The target was the pyridoxamine 5'-phosphate oxidase N-terminal domain-containing protein from Candidatus Schekmanbacteria.

Target sequence: MISNSLGTKITKEIQAKINPKDNLAFLATVDSSGIPNLTTIPFYMIKDEESLLFAIHKDNSAYRNLIKSKKVIFSIYDENDTCLHIFGRAGVVSAPSDTHPMMNIVRIDVINIKGDTSAYLSIVSGVRVKYKDDKAKRFKTAMLSELKKVANQL

Starting minibinder sequence: MAVKARLINEDGNILRLTVEEIDDGTFRLRAIPSNMEALKDDIEDLVRIWGFKRVGDDYAARNDASLETLAERQINYVKVINAFPEVEVS

Predicted starting complex, target first:
């Protein structure tokens, strides 16, 4: 796959490719020794053309990394041949969230966006997940609702 | 100061919550169920998640939030996460 610059903004076209309800995103961070870390992010949304929000467990090593180094990559794989790498600067918006005391809300200010798709292959799906129970589904819904509220307040 | 709430789940069971700031940054939670057997798991989930420890008949925790914010967080957790759609706050 060959990575191509898509600019510095999450355009309407890019936003249309993003569906946070049933998909996992990936968050790359770097620790103090320069070692990369990769984790999954189920709770995220686009705020506007310049930023996105996500929620992350405060004990996740990615959270510890981003509060120090700030620079992150937020990656989204999904259907309709979607593979986006959003390079950005992270900032903490809420610690803790209103929904859950172990979850913190982080904003990524976009620096650059790269596409990473192939002339030979089409991506047909992102990572598919099922809710383990109704409580998990209500938790996901509540976290996404809080992200939306925070997006409107910023 | 205290915030009180009465929450009712889909089965008609009632949970009465009182969140009180007893000292600067120290909070007491009282959780009185209409049916302990039916609601014990909901109470245990709430207190565990939000870091309350048992003290006599009540629960206590330190927290940096205001009374208003902490109480809203408890009430919303029970309402939304544990499915108590009927809520009356006083």
């Amino acid at each position: 796959m060959i990575s191509n610059s898509l600019g510095t903004k999450i355009t309407k076209e890019i936003q249309a490719k993003i569906n946070p309800k049933d998909n996992l995103a990936f968050l790359a961070t770097v620790d103090s020794s320069g070692i990369p870390n990769l984790t999954t992010i189920p709770f995220y949304m686009i705020k506007d053309e310049e930023s996105l929000l996500f929620a992350i467990h405060k004990d996740n090593s990615a959270y510890r990394n981003l509060i120090k180094s700030k620079k992150v990559i937020f990656s989204i794989y999904d259907e309709n041949d979607t593979c986006l790498h959003i390079f950005g600067r992270a900032g903490v918006v809420s610690a803790p969230s209103d929904t859950h005391p172990m979850m913190n809300i982080v904003r990524i200010d976009v620096i650059n966006i790269k596409g990473d798709t192939s002339a030979y292959l089409s991506i047909v799906s992102g990572v598919r997940v099922k809710y383990k129970d109704d409580k998990a589904k209500r938790f996901k819904t509540a976290m996404l609702s809080e992200l939306k509220k925070v997006a409107n307040q910023l | 100061m205290a915030v009180k709430a009465r929450l009712i789940n889909e089965d008609g069971n009632i949970l009465r919550l009182t969140v009180e700031e007893i000292d600067d940054g120290t909070f007491r939670l009282r959780a009185i169920p209409s049916n302990m057997e039916a609601l014990k798991d909901d109470i245990e989930d709430l207190v565990r998640i939000w870091g309350f420890k048992r003290v006599g008949d009540d629960y206590a925790a330190r927290n940096d939030a205001s009374l208003e914010t902490l109480a809203e967080r408890q009430i919303n957790y029970v309402k939304v996460i544990n499915a108590f759609p009927e809520v009356e706050v006083s």

All structures and binding outcomes described here were computed, and none was measured experimentally.

## Round 1

Asp45Glu, Ile49Leu, Tyr77Arg and Val80Asn brought a large predicted impairment of binding relative to the starting design, the first incumbent. In that design, binder Asp45 formed a salt bridge with target Lys135, and binder Ile49 rested against target His100 and Pro101, both from helix 1. On binder helix 2, Tyr77 grazed target Thr99, His100 and Lys135, while the Val80 backbone hydrogen-bonded to target Arg138. The variant could not be placed reliably on the target, and no single edit could be blamed.

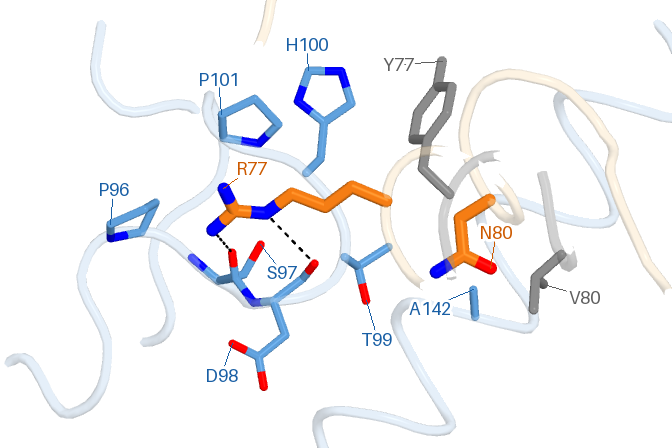
Tyr77Arg and Val80Asn with target Pro96 to Pro101 and Ala142, showing old side chains in gray, new ones in orange and target residues in blue. Each close-up shows one of several predicted models, with close polar atoms joined by dashes; some don't hold up in repeat predictions, and the text doesn't count them.

## Round 2

Per the model, Trp50Leu severely impaired recognition of the target, and it was discarded. Binder Trp50, in helix 1, had lain against the target loop at Thr99, His100 and Pro101, whereas the leucine variant had no dependable binding mode. Aromatic rings stack well on proline, so the smaller, aliphatic leucine probably lacked the broad face suited to this loop.

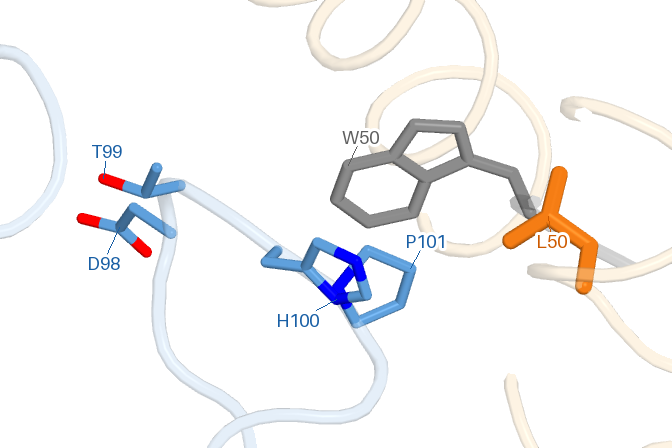
Trp50Leu with target Asp98, Thr99, His100 and Pro101.

## Round 3

The variant carrying Ile81Trp and Asn82Gln was predicted to bind far less tightly than the incumbent and was dropped. In binder helix 2, Ile81 had nestled against target Lys135 and Phe139 and made a backbone hydrogen bond to target Arg138. Binder Asn82 had only brushed target Lys135 and Arg138. No convincing complex emerged after the edits. Tryptophan may have been too bulky beside the target helix, although its effect was not separated from that of the glutamine.

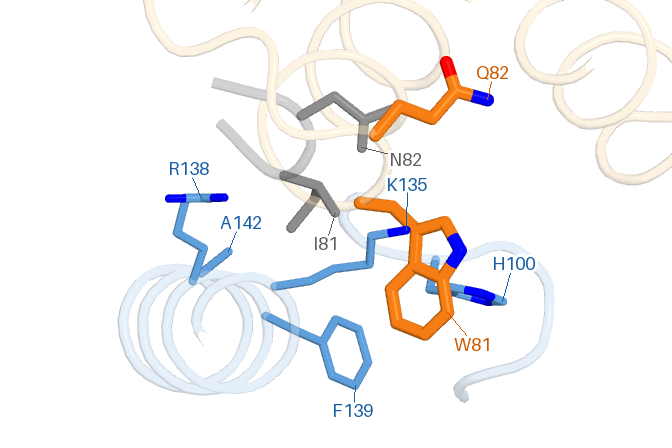
Ile81Trp and Asn82Gln with target His100, Lys135, Arg138, Phe139 and Ala142.

## Round 4

Ile49Asn, Trp50Ile, Tyr77Asn and Ala83Tyr greatly weakened modelled binding, and the incumbent stood. The first three positions had faced the target loop around His100, while Ala83, in a binder loop, had leaned on target Arg138. The variant's placement was too uncertain to assign new contacts. Loss of the ring at position 50 could have sufficed, as in round 2, but the other edits may have added to the damage.

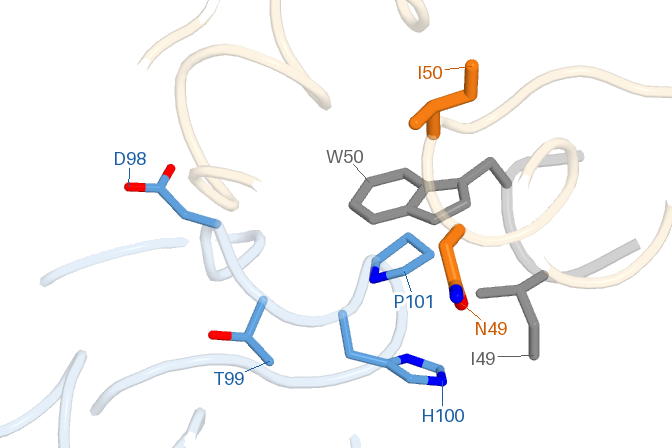
Trp50Ile and Ile49Asn, with the variant laid onto the earlier design's pose, beside target Asp98 to Pro101.

## Round 5

For Arg73Asn with Asn82Glu, the computed result was a major impairment, and neither edit was kept. Arg73, in binder helix 2, had packed against target Asp98 and formed a salt bridge with it, and binder Asn82 had lain at the edge of target Lys135 and Arg138. The variant found no well-defined position. A short, neutral asparagine cannot replace arginine's charge pairing, which offered a plausible but unisolated explanation.

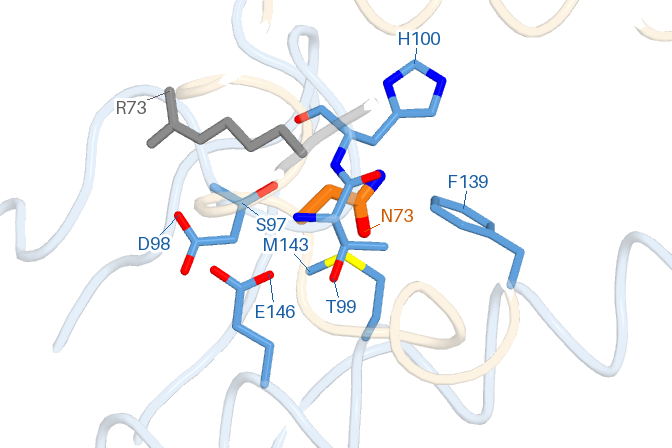
Arg73Asn, with the variant laid onto the earlier design's pose, near target Ser97 to His100, Phe139, Met143 and Glu146.

## Round 6

According to the model, Met36Arg, Trp50Tyr, Ile81Leu and Asn82Leu probably left recognition intact, and the incumbent was retained. Binder Tyr50 still rested on target Pro101, though without tryptophan's contacts to target Thr99 and His100. Binder Leu81 preserved the backbone hydrogen bond to target Arg138 and the packing against target Phe139, but lost target Lys135. Binder position 82 continued to skim the target, and position 36 made no lasting contact with either side chain. Another aromatic at 50 and a similarly sized aliphatic at 81 thus seemed tolerable, although gains and losses could have cancelled.

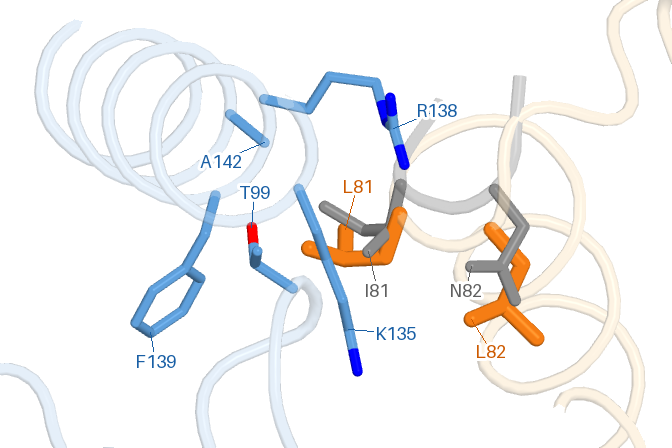
Ile81Leu and Asn82Leu with target Thr99, Lys135, Arg138, Phe139 and Ala142.

## Round 7

With Ile49Arg and Ile81Glu, the binder was expected to hold the target much less tightly than the incumbent, and the pair was rejected. Binder Ile49 had covered target His100 and Pro101, and binder Ile81 had met target Lys135 and Phe139. No trustworthy arrangement was obtained for the variant. Burying charged groups at these largely nonpolar contacts was probably costly, even with basic target residues near the new glutamate.

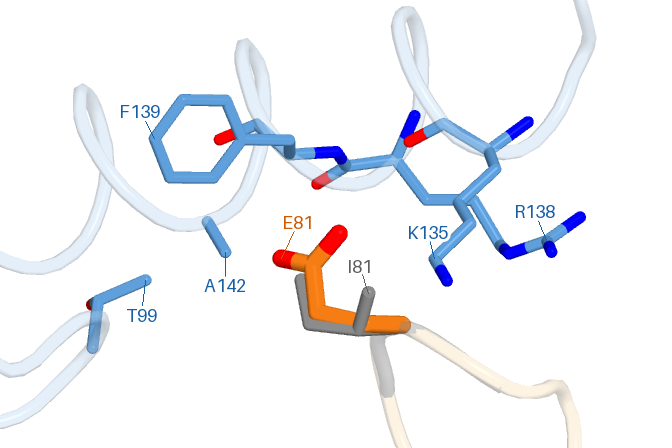
Ile81Glu, with the variant laid onto the earlier design's pose, beside target Thr99, Lys135, Arg138, Phe139 and Ala142.

## Round 8

Asn82Leu strengthened predicted binding, and the variant became the incumbent. Where the binder's asparagine had merely grazed target Lys135 and Arg138, leucine settled against Lys135. The hydrocarbon stem of a lysine is a good partner for an aliphatic side chain, which probably explained the gain. Meanwhile, binder Trp50 lost its contacts with target Thr99 and His100 but kept Pro101, suggesting that the proline was its essential partner.

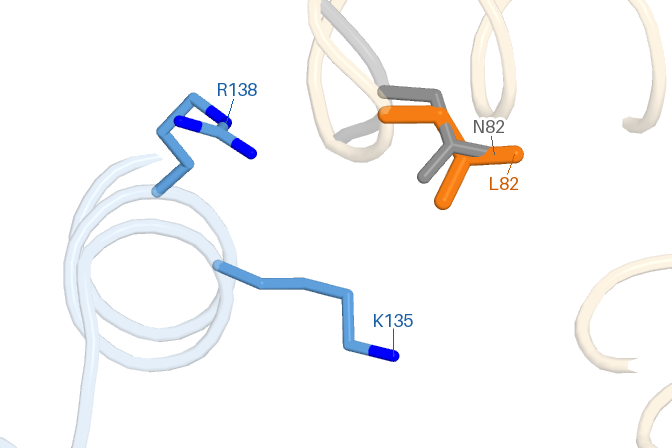
Asn82Leu with target Lys135 and Arg138.

## Round 9

Asp45Glu, Ile49Thr, Ile81Tyr and Leu82Trp amounted to a severe predicted impairment and were not carried forward. Binder Asp45, Ile81 and Leu82 had all engaged target Lys135, and binder Ile49 had lain on target His100 and Pro101. The variant could not be positioned with confidence. Two large aromatics may have crowded the target helix, and threonine offered the loop less nonpolar surface, but these effects could not be separated.

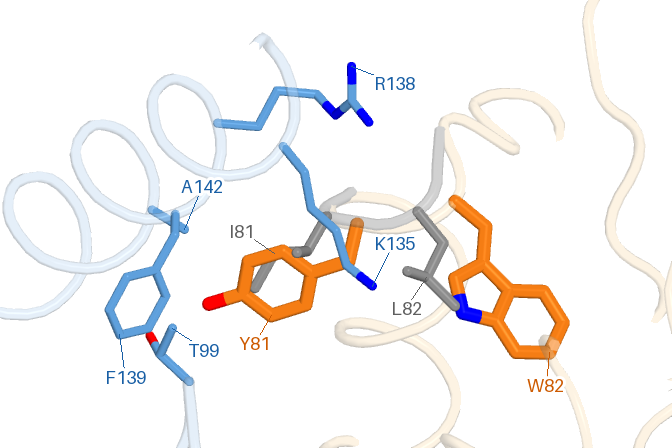
Ile81Tyr and Leu82Trp with target Thr99, Lys135, Arg138, Phe139 and Ala142.

## Round 10

Per the model, Asp45Glu with Glu72Arg enhanced recognition of the target, and both joined Asn82Leu in the incumbent. Binder Glu45 maintained the salt bridge to target Lys135 with a longer side chain. In binder helix 2, Glu72 had lacked a stable partner, whereas Arg72 joined Arg73 in pairing with target Asp98. Better reach at 45, a more complementary charge at 72, or both could have accounted for the gain.

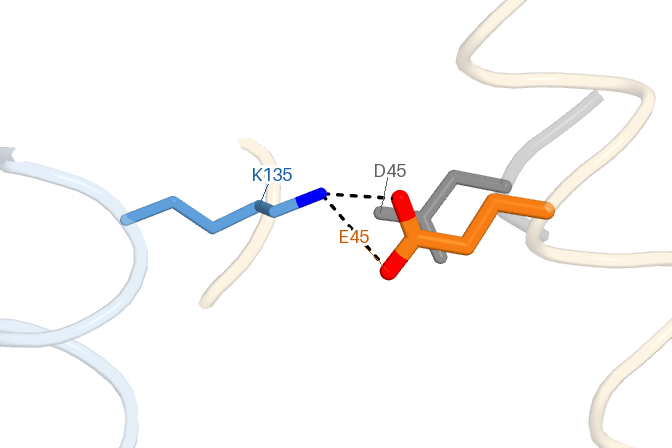
Asp45Glu with target Lys135.

## Round 11

The variant combining Arg72Lys, Arg73Glu, Tyr77Asp and Ala83Ser was computed to bind far less tightly than the incumbent and was set aside. In the incumbent, both arginines paired with target Asp98, Tyr77 by now rested on target His100, and Ala83 met target Arg138. The variant sat differently: its Glu73 touched target Lys70 and formed a salt bridge with target Arg89, its Asp77 paired with target Lys70, and its Lys72 and Ser83 had no consistent partners. Repulsion between the new acids and target Asp98 may have driven it from the original site.

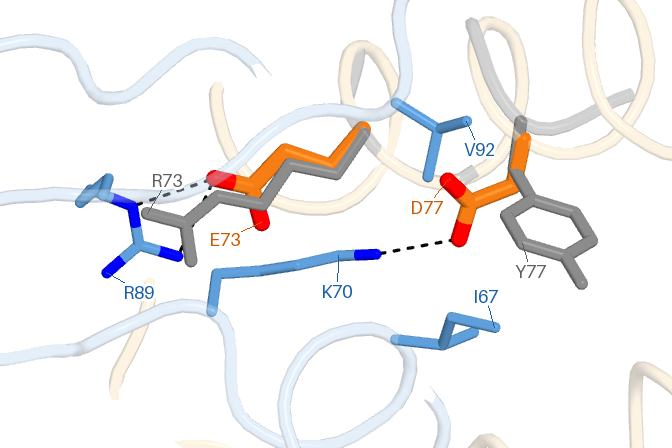
Arg73Glu and Tyr77Asp, with the old binder laid onto the new pose, near target Ile67, Lys70, Arg89 and Val92.

## Round 12

Met1Gly, Glu10Lys, Phe27Tyr and Ala60Val strengthened modelled binding, and all four entered the incumbent. Binder positions 1 and 10 lay in loops, 27 in strand 3 and 60 in strand 5. None touched the target persistently before or after, so the contacts did not explain the improvement. An indirect effect on the binder's fold or charge was possible.

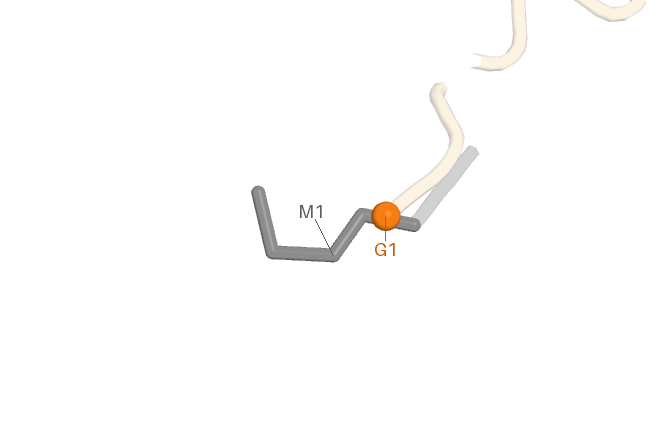
Met1Gly, with no target residue close enough to be drawn.

## Round 13

Thr26Val was a probable wash for predicted binding and was not adopted. The position lay in binder strand 3, where neither residue had a regular contact with the target. This fitted an exchange of similarly shaped side chains outside the interface.

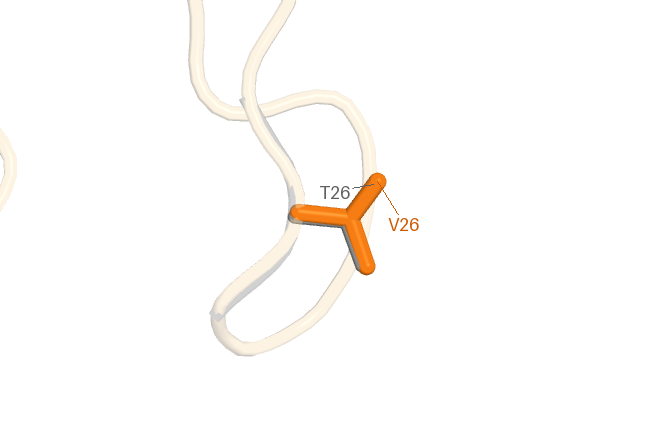
Thr26Val, with no target residue near enough to appear.

## Round 14

In the model, Arg72His, Arg73Lys, Val80Asp and Ile81Glu sharply impaired recognition, leaving the incumbent in place. The binder's arginines had held target Asp98, its Val80 and Ile81 backbones had hydrogen-bonded to target Arg138, and Ile81 had packed against target Lys135 and Phe139. The variant yielded no reliable complex. The edits probably disturbed the loop and helix contacts together, and Ile81Glu had also featured in the large loss of round 7.

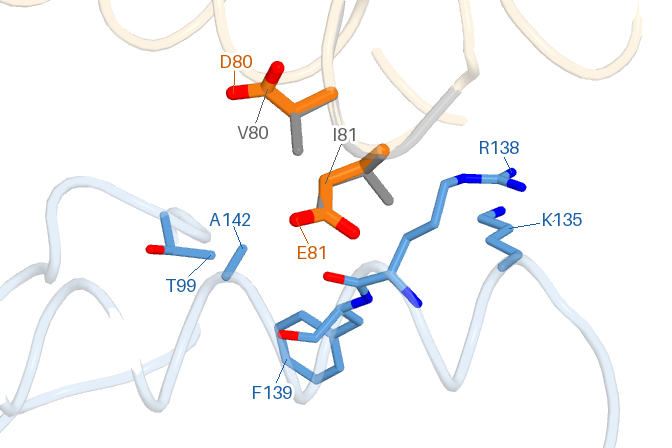
Ile81Glu and Val80Asp, with the variant laid onto the earlier design's pose, beside target Thr99, Lys135, Arg138, Phe139 and Ala142.

## Round 15

The Ile8Val and Arg72Lys variant was predicted to bind about as tightly as the incumbent, which it did not replace. Binder position 8, in strand 1, had no sustained target contact in either form. Binder Lys72 gave up the salt bridge to target Asp98 at no evident cost. That bridge therefore seemed dispensable, and any contribution of position 72 in round 10 may have come from replacing an acid with a base.

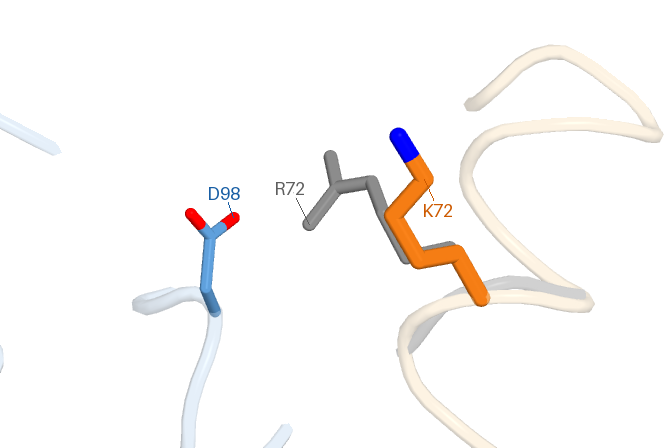
Arg72Lys with target Asp98.

## Round 16

Trp50Val greatly weakened computed binding and was discarded. The binder's tryptophan had lain against target Pro101, which valine scarcely reached. Together with the loss on introducing leucine and the apparent tolerance of tyrosine, this pointed to a need for an aromatic ring against the proline.

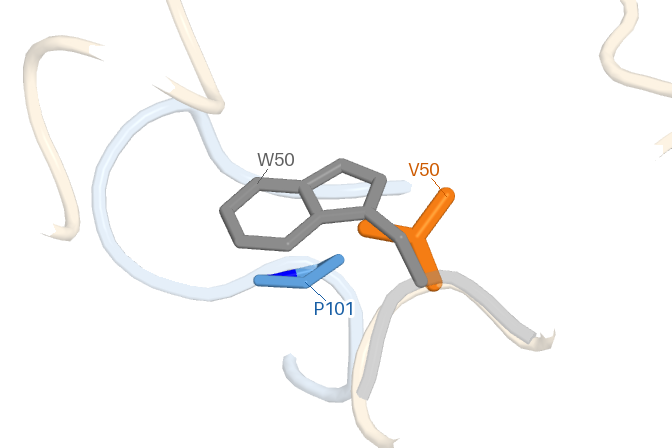
Trp50Val with target Pro101.

## Round 17

Glu45Asp, Trp50Glu, Arg73Val and Tyr77Thr produced a large predicted impairment, and the incumbent was kept. The binder shifted on the target. Its Asp45 still paired with target Lys135 and also packed against it, but approached the like-charged target Asp133. Binder Glu50 lay against target His100 and Pro101, while binder Val73 touched target Ser97, Asp98, His100 and Pro101 without the former salt bridge. Binder Thr77 exchanged packing on target His100 for a hydrogen bond to the target Thr99 backbone.

Elsewhere, binder Asp42 gained a salt bridge to target Lys135, and binder Arg62 a backbone hydrogen bond to target Lys58. Binder Ile49 left target Pro101 and made a backbone hydrogen bond to target His100. These new contacts apparently could not compensate for losing the aromatic ring and the charge pair with Asp98.

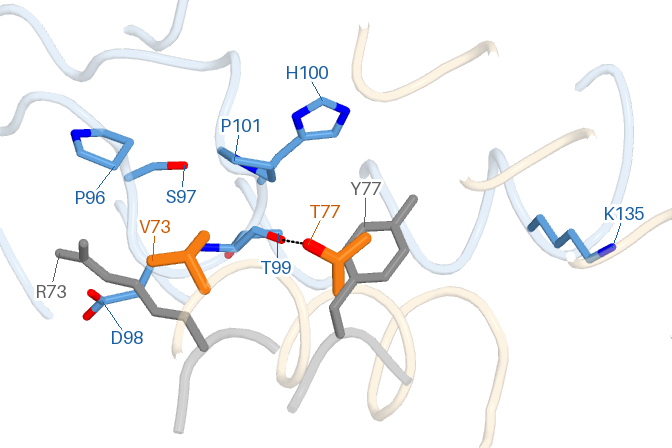
Arg73Val and Tyr77Thr with target Pro96 to Pro101 and Lys135.

## Final design and target preferences

The best design was the incumbent from round 12, carrying Met1Gly, Glu10Lys, Phe27Tyr, Asp45Glu, Ala60Val, Glu72Arg and Asn82Leu. It was predicted to bind far better than the starting design, with a confidently modelled interface.

Final sequence: GAVKARLINKDGNILRLTVEEIDDGTYRLRAIPSNMEALKDDIEELVRIWGFKRVGDDYVARNDASLETLARRQINYVKVILAFPEVEVS

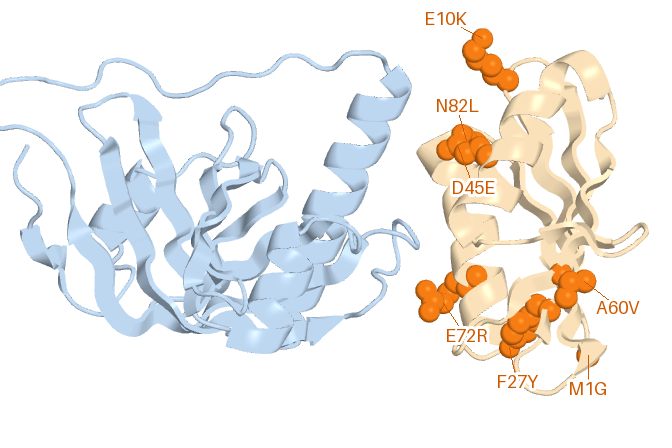
The whole final complex, with the target in pale blue, the binder in pale orange and side chains that differ from the start as orange spheres.

Against the target loop, the predictions favored an aromatic at binder position 50 on target Pro101, the preference best supported by single edits. Combined edits suggested keeping binder Ile49 and Tyr77 around target His100, and binder Arg73 paired with target Asp98. Either arginine or lysine served at binder position 72.

Against the target helix, they favored an acid at binder position 45, glutamate in the best design, for target Lys135, and a medium-sized aliphatic at 81 for target Phe139. The binder's backbone at 80 and 81 and its small Ala83 held target Arg138. Leucine was preferred to asparagine at binder position 82, although its packing on target Lys135 was not among the final contacts.

The predictions argued most directly against smaller aliphatic residues at binder position 50. On the weaker evidence of combined edits, they also disfavored polar or charged residues at 49, acids or bulky aromatics at 81, and replacement of Arg73 or Tyr77.